# Designing a minibinder for the MgtE intracellular domain

The starting design is an 89-residue minibinder that lays two helices across a largely helical target, a magnesium transporter MgtE intracellular domain-containing protein from the Parcubacteria group.

Target sequence: MSKQILADLIKEKLGIADLSVEEQEKILLRLEEQILRRATLDILESLPAGEKAELEAIISASDDETIVRFLREKLGVNLDEVMTKTANEHLADLTNSD

Starting design: DEELEELFGEYLRVRGRLYLKSILKLIKKLKKKAKKDDDEDEEEKKEKKEKKGKKGKEKIFDEVLEKIKKKDKEDRIYLPKKLEKIAKQ

Predicted starting complex, target first:
């Protein structure tokens, strides 16, 4: 999916479309990193130590699909759902502070 | 909102996999480095015996997560403050 289409929707939701392009890009970059960090923390902090070690062991020898399958089947973690939920919660927090 | 949620899901699916993979690769790289130093950290394990020898790898994992958590906490303050300032102009 196009990054520009997603960026335009986020700009309208945050009400920053009238800012300079440079400020818009800075805010969007920060937002993306926050969402990615929060989702990753939610996934990794919830893992038992044994599962953390197993995940680390497969990461250098496995492709992305194998890692995603491991999360889903062994840990019950759906990466798409965690990312989407985290993004919606984060955006809701930002817009509600108006 | 449903359209935004769909676009987020597809975009974040790709970015989330890459980010997770990069964090785990960083942790593995740091654990390789710490593995060479792990024999000298025996003394600090006395106060936390649950941090055993294999704990050196878990210590790195937790330290990276704590750094990410600290950054997330800072960002939770930054964006709301920035948006509030913009709205007041």
């Amino acid at each position: 999916m196009s990054k520009q289409i997603l960026a335009d929707l986020i700009k309208e939701k945050l009400g920053i479309a009238d800012l300079s392009v440079e400020e818009q890009e800075k805010i969007l970059l920060r937002l993306e990193e926050q969402i990615l960090r929060r989702a990753t923390l939610d996934i990794l902090e919830s893992l038992p130590a044994g599962e953390k070690a197993e995940l680390e062991a497969i990461i250098s020898a496995s492709d992305d699909e194998t890692i995603v399958r491991f999360l889903r089947e062994k840990l019950g973690v759906n990466l798409d759902e965690v990312m989407t939920k985290t993004a919606n919660e984060h955006l809701a927090d930002l817009t509600n502070s108006d | 909102d449903e359209e935004l949620e769909e676009l987020f899901g597809e975009y974040l699916r790709v970015r989330g996999r890459l980010y997770l993979k990069s964090i785990l690769k960083l942790i593995k790289k740091l654990k390789k480095k710490a593995k060479k130093d792990d024999d000298e950290d025996e003394e600090e394990k006395k106060e936390k015996k649950e941090k055993k020898g294999k704990k050196g790898k878990e210590k790195i994992f937790d330290e990276v997560l704590e750094k990410i958590k600290k950054k997330d906490k800072e960002d939770r303050i930054y964006l709301p403050k920035k948006l509030e300032k913009i709205a007041k102009q």

On the binder's first helix, F8, L12, L20 and L24 meet nonpolar target side chains, while R15 and K21 pair with target E32 and D64. The second helix rests F61, L65 and I68 around target L41 and L44, and reaches target L94 with L79 and L83.

Each effect reflects a model's rating of the interface, so structures and outcomes are computed, not measured. Every mutant is compared with the parent sequence, the best design so far. Residues are the binder's unless marked as the target's.

## Mutant 1

Q: What does K25R+L79I do?

A: Predicted binding is about unchanged, and the parent stays. Either base at 25 only grazes target I59. I79 keeps target R30, L31 and L94 while trading Q34 for I27, apparently an even exchange.

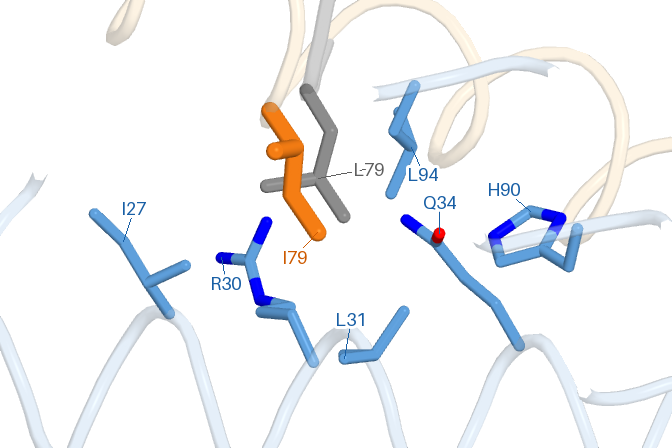
L79I (old side chain gray, new orange) is shown with target residues in blue, including I27, L31 and Q34. Each close-up shows one of several predicted models, with close polar atoms joined by dashes; the discussion ignores those that don't recur across predictions.

## Mutant 2

Q: How does I27T+L65I fare?

A: It ranks lower and is dropped. I27 hardly reached target E56, whereas L65 lay against target L41, L44 and E45. Isoleucine's branching near the backbone may fit poorly there, but the mutant cannot be placed reliably and neither mutation is isolated.

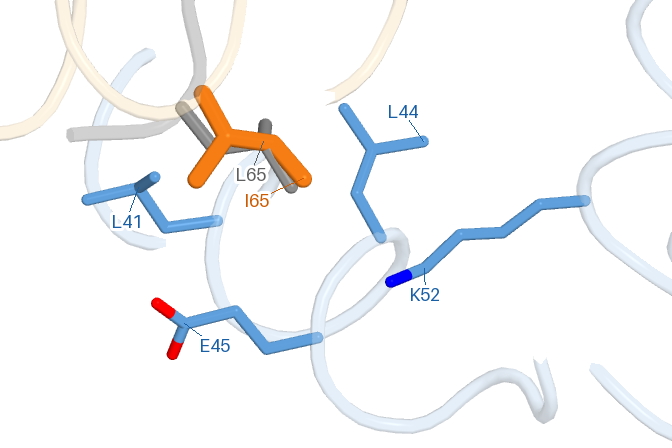
L65I is shown with target L41, L44 and E45.

## Mutant 3

Q: What follows from K21Y+L24M?

A: Predicted binding is weaker, so the parent stays. Tyrosine cannot reproduce K21's salt bridge to target D64, and flexible methionine replaces a leucine seated against target L44, L55 and I59. Either could matter, as no dependable pose emerges.

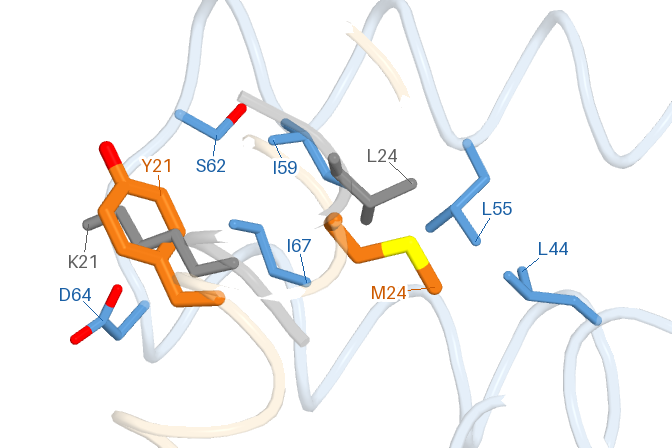
K21Y and L24M are shown with target L55, I59 and D64.

## Mutant 4

Q: Where does Y19L+K21R+K31H+K69F rank?

A: It ranks lower and is set aside. The mutations remove a ring lying on target L36, R37 and T40, and alter the lysines paired with target D64, E56 and E45. Arginine keeps the charge, but histidine and phenylalanine probably forfeit salt bridges. With the placement uncertain, the cause remains open.

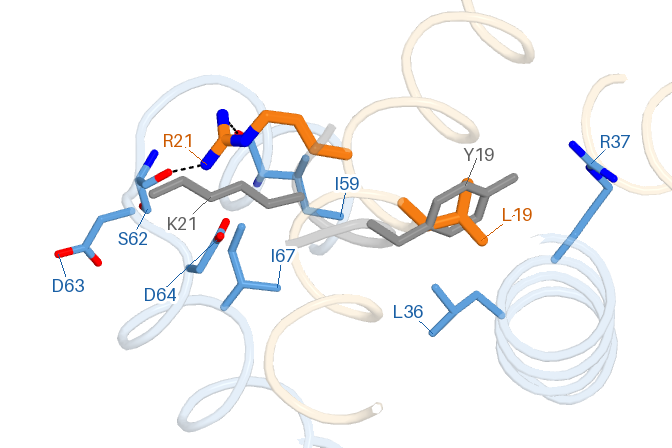
Y19L and K21R are shown with target L36, R37 and D64.

## Mutant 5

Q: What is the effect of K21E?

A: The mutation is computed to be unfavorable and is not kept. K21 leans on target I59 and pairs with target D64, so glutamate would put acid beside acid. Repulsion is a plausible explanation, though the model gives no trustworthy pose to confirm it.

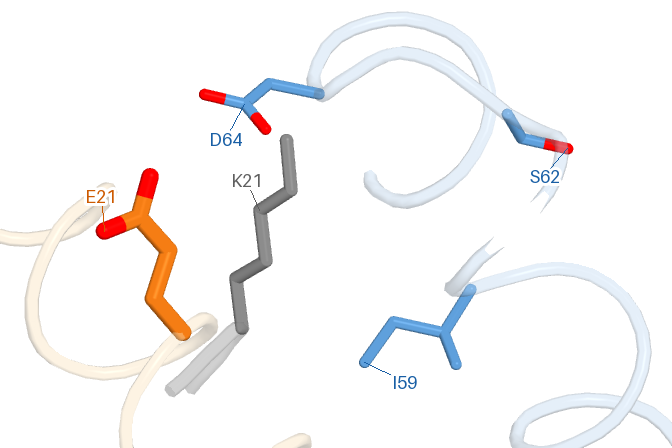
K21E, laid onto the parent's pose, is shown with target I59, S62 and D64.

## Mutant 6

Q: How does E5W+L65M compare?

A: It ranks about level, leaving the parent in place. W5 gives up target T84 and a hydrogen bond to target N88 for contact with target L91. M65 keeps leucine's partners, suggesting that a flexible nonpolar chain can serve there.

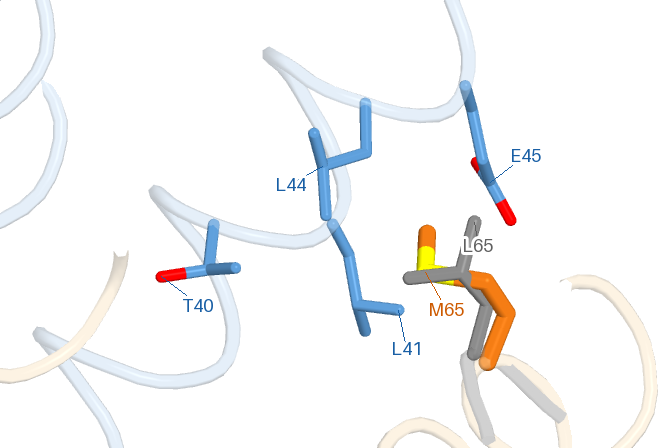
L65M is shown with target L41, L44 and E45.

## Mutant 7

Q: What does K28S+F61W do?

A: Predicted binding is stronger, and this becomes the parent sequence. S28 loses lysine's hydrogen bond to target S60. W61 retains target L44, K52 and E56, reaches target L47 and hydrogen-bonds to E56. A larger ring with a hydrogen-bond donor plausibly suits this partly polar site, although neither mutation is tested alone.

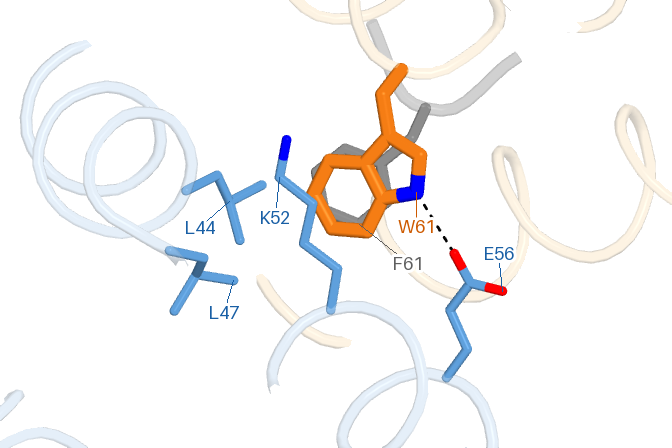
F61W is shown with target L44, L47, K52 and E56.

## Mutant 8

Q: How does I68L fare?

A: Predicted binding is essentially unchanged, and I68 stays. Both isomers rest on target R37 and L41, so nonpolar bulk seems to matter more here than branching.

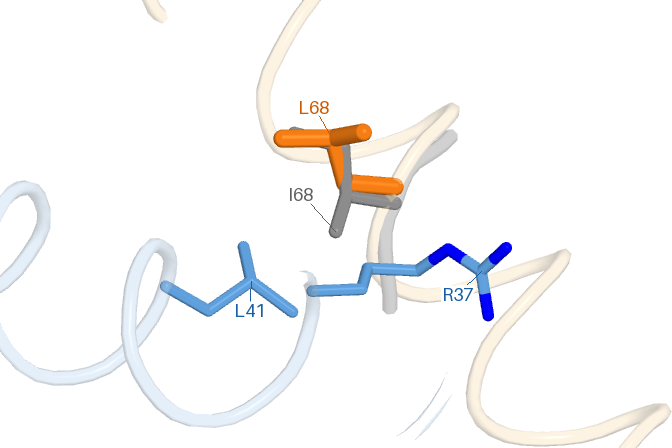
I68L is shown with target R37 and L41.

## Mutant 9

Q: What follows from L20M+L83I?

A: Predicted binding is reduced, and the pair is discarded. M20 keeps target L44 and adds target T40, but I83 only brushes target L14 and L94, where leucine sat firmly. W61 also loses target L47. Looser packing may outweigh the added contact.

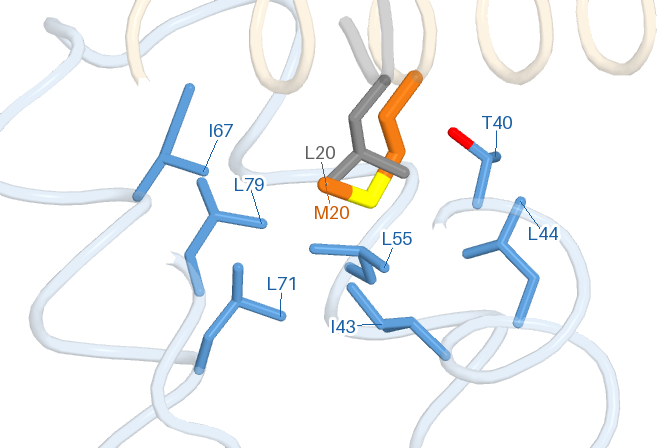
L20M is shown with target T40, L44 and neighboring residues.

## Mutant 10

Q: Where does E10H+L18R+L20A+Y78D rank?

A: It ranks far lower, so the parent stays. E10 and L18 had little contact with the target, whereas L20 met target L44 and Y78 lay on target R30. Alanine could leave a cavity, and aspartate removes a ring, but without a reliable pose these explanations are tentative.

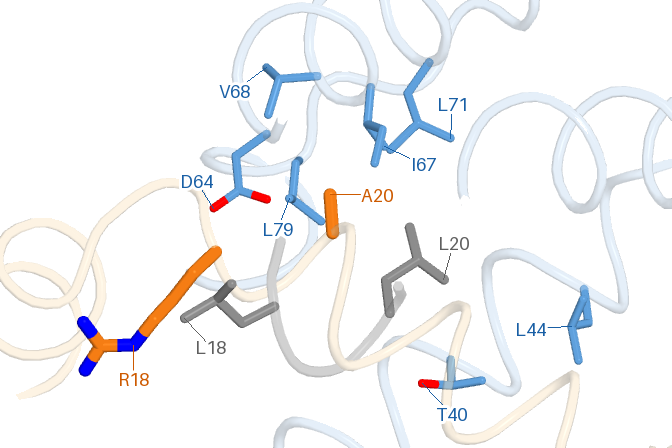
L20A and L18R are shown with target L44, V68, L71 and L79.

## Mutant 11

Q: What is the effect of L12F?

A: Predicted binding is improved, and F12 is carried forward. In the parent, L12 reaches only target M83. The ring instead spans target E32, I35, L36 and A87, while nearby F8 gains target I35. This single mutation suggests that leucine underfilled a mostly nonpolar hollow.

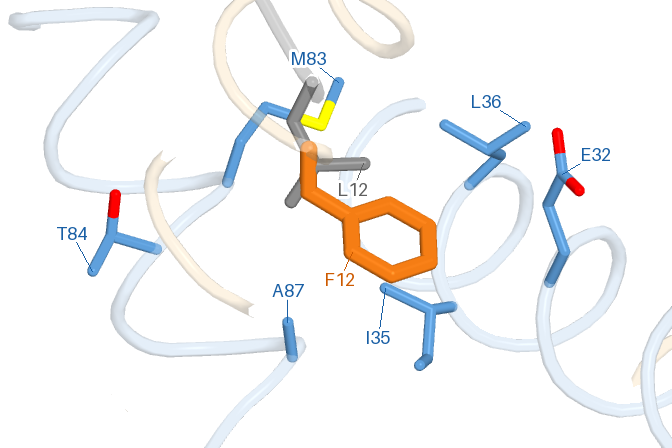
L12F is shown with target E32, I35, L36, M83 and A87.

## Mutant 12

Q: How does R15K+W61D compare?

A: Predicted binding is far weaker, and the mutant is dropped. K15 still pairs with target E32 but loses target L36. D61 makes no lasting contact, and the binder shifts position. Replacing a large ring with a small acid near target E56 is the likelier cause.

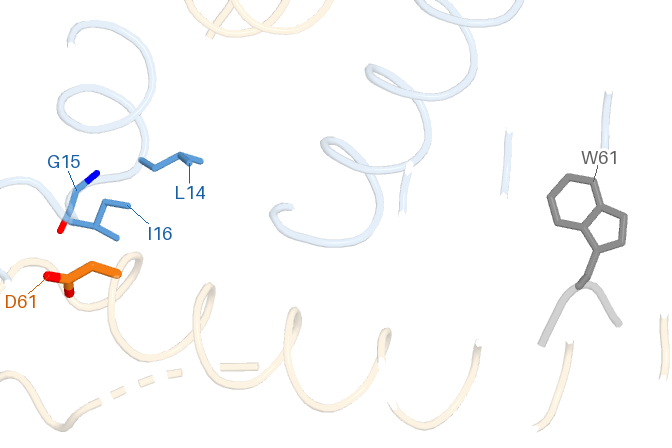
W61D is shown with target L14, G15 and I16, with the old binder laid onto the new pose.

## Mutant 13

Q: What does L20F+I23V+L24V+D72E do?

A: The set is computed to be favorable and becomes the parent sequence. F20 extends leucine's contacts with target L44 and L79 to target I43, L55 and L71, apparently filling a nonpolar pocket. V23 settles on target T40, and V24 adds target L44 and E56. D72 had a backbone hydrogen bond with target Q34; the longer E72 bonds to Q34 and forms a salt bridge with target R38. No one mutation can take the credit.

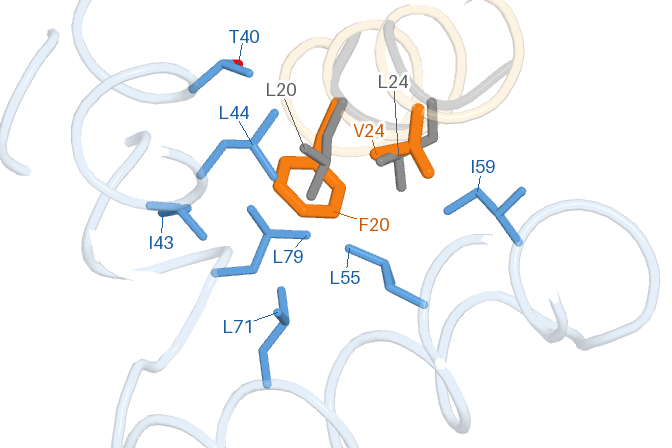
L20F and L24V are shown with target I43, L44, L55, I59 and L71.

## Mutant 14

Q: How does R15K fare alone?

A: The ranking holds about steady, and R15 stays. Lysine loses target L36 but preserves the salt bridge to target E32, so charge appears to be what counts. This points to W61D as the main problem in mutant 12, albeit on a different parent.

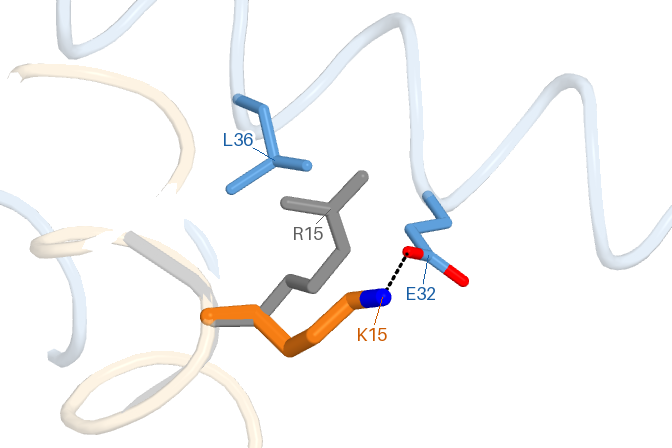
R15K is shown with target E32 and L36.

## Mutant 15

Q: What follows from F8H+L65E?

A: Predicted binding is greatly reduced, and the parent stays. F8 nestled among target L6, I10, I35, A87 and L91, and L65 covered target L41 and L44. Polar replacements probably suit these oily surfaces poorly, but no reliable pose emerges and their effects cannot be separated.

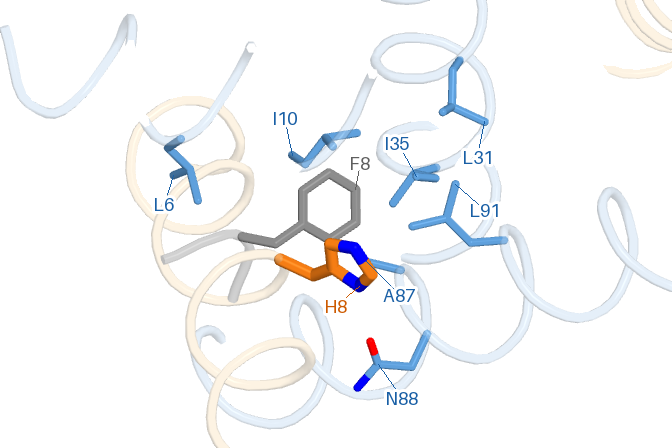
F8H is shown with target L6, I10, I35, A87 and L91.

## Mutant 16

Q: Where does R13Y+L65Y rank?

A: It ranks far lower and is not kept. Y13 stays on target D80 and hydrogen-bonds to target E65. Y65 retains target L41 and L44, adding hydrogen bonds to L44's backbone and target K52. These gains do not explain the result. Elsewhere F8, V24 and W61 lose nonpolar contacts, so the tyrosines may disturb the wider fit.

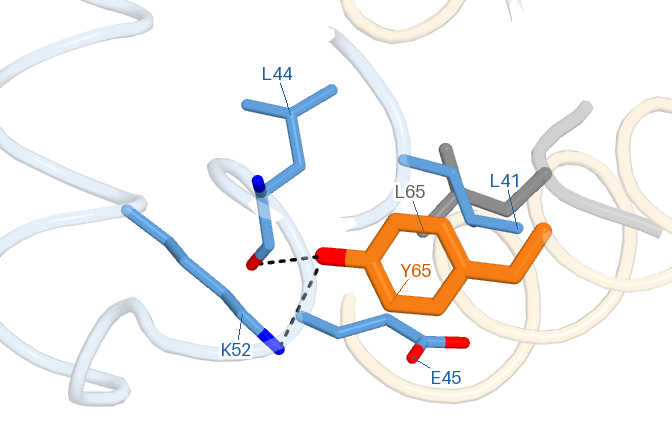
L65Y is shown with target L41, L44, E45 and K52.

## Mutant 17

Q: What is the effect of E2L+Y19F?

A: Predicted binding is stronger, and both mutations are kept. Neither residue at position 2 holds a steady target contact, and F19 lies on target L36, R37 and T40 just as tyrosine did. The hydroxyl seems dispensable, but the contacts do not account for the gain.

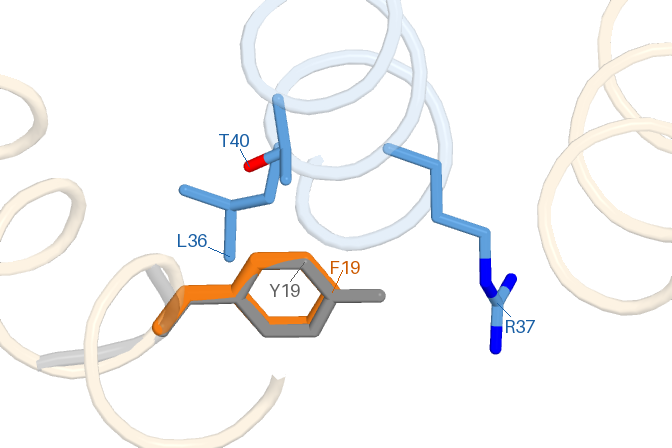
Y19F is shown with target L36, R37 and T40.

## The final design

Mutant 17 is the overall best, ranking far above the start with a confidently predicted interface. It carries E2L+L12F+Y19F+L20F+I23V+L24V+K28S+F61W+D72E.

Final design: DLELEELFGEYFRVRGRLFFKSVVKLISKLKKKAKKDDDEDEEEKKEKKEKKGKKGKEKIWDEVLEKIKKKEKEDRIYLPKKLEKIAKQ

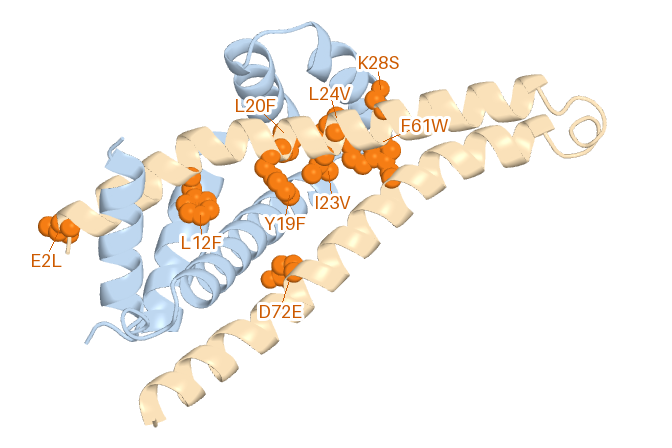
The final complex shows the target in pale blue, the binder in pale orange and side chains differing from the start as orange spheres.

## What this target wants

The predictions favor aromatic anchors: F8 and F12 around target I35 and A87, F19 over target L36 and R37, F20 among target I43, L44, L55 and L71, and W61 between target L47 and E56. Of these, only F12's benefit is shown by a single mutation.

Aliphatic side chains complete the surface: valine at 23 and 24, leucine or methionine at 65, isoleucine or leucine at 68 and 79, and leucine at 83. Around them, the predictions favor complementary charges, with a base at 15 for target E32, lysine at 21 for target D64, and glutamate at 72 for target R38.

They argue against glutamate at 21 and, from combined mutations, against aspartate at 61, histidine at 8, alanine at 20, and isoleucine, glutamate or tyrosine at 65. Extra hydrogen bonds appear to be a poor trade when nonpolar packing is lost.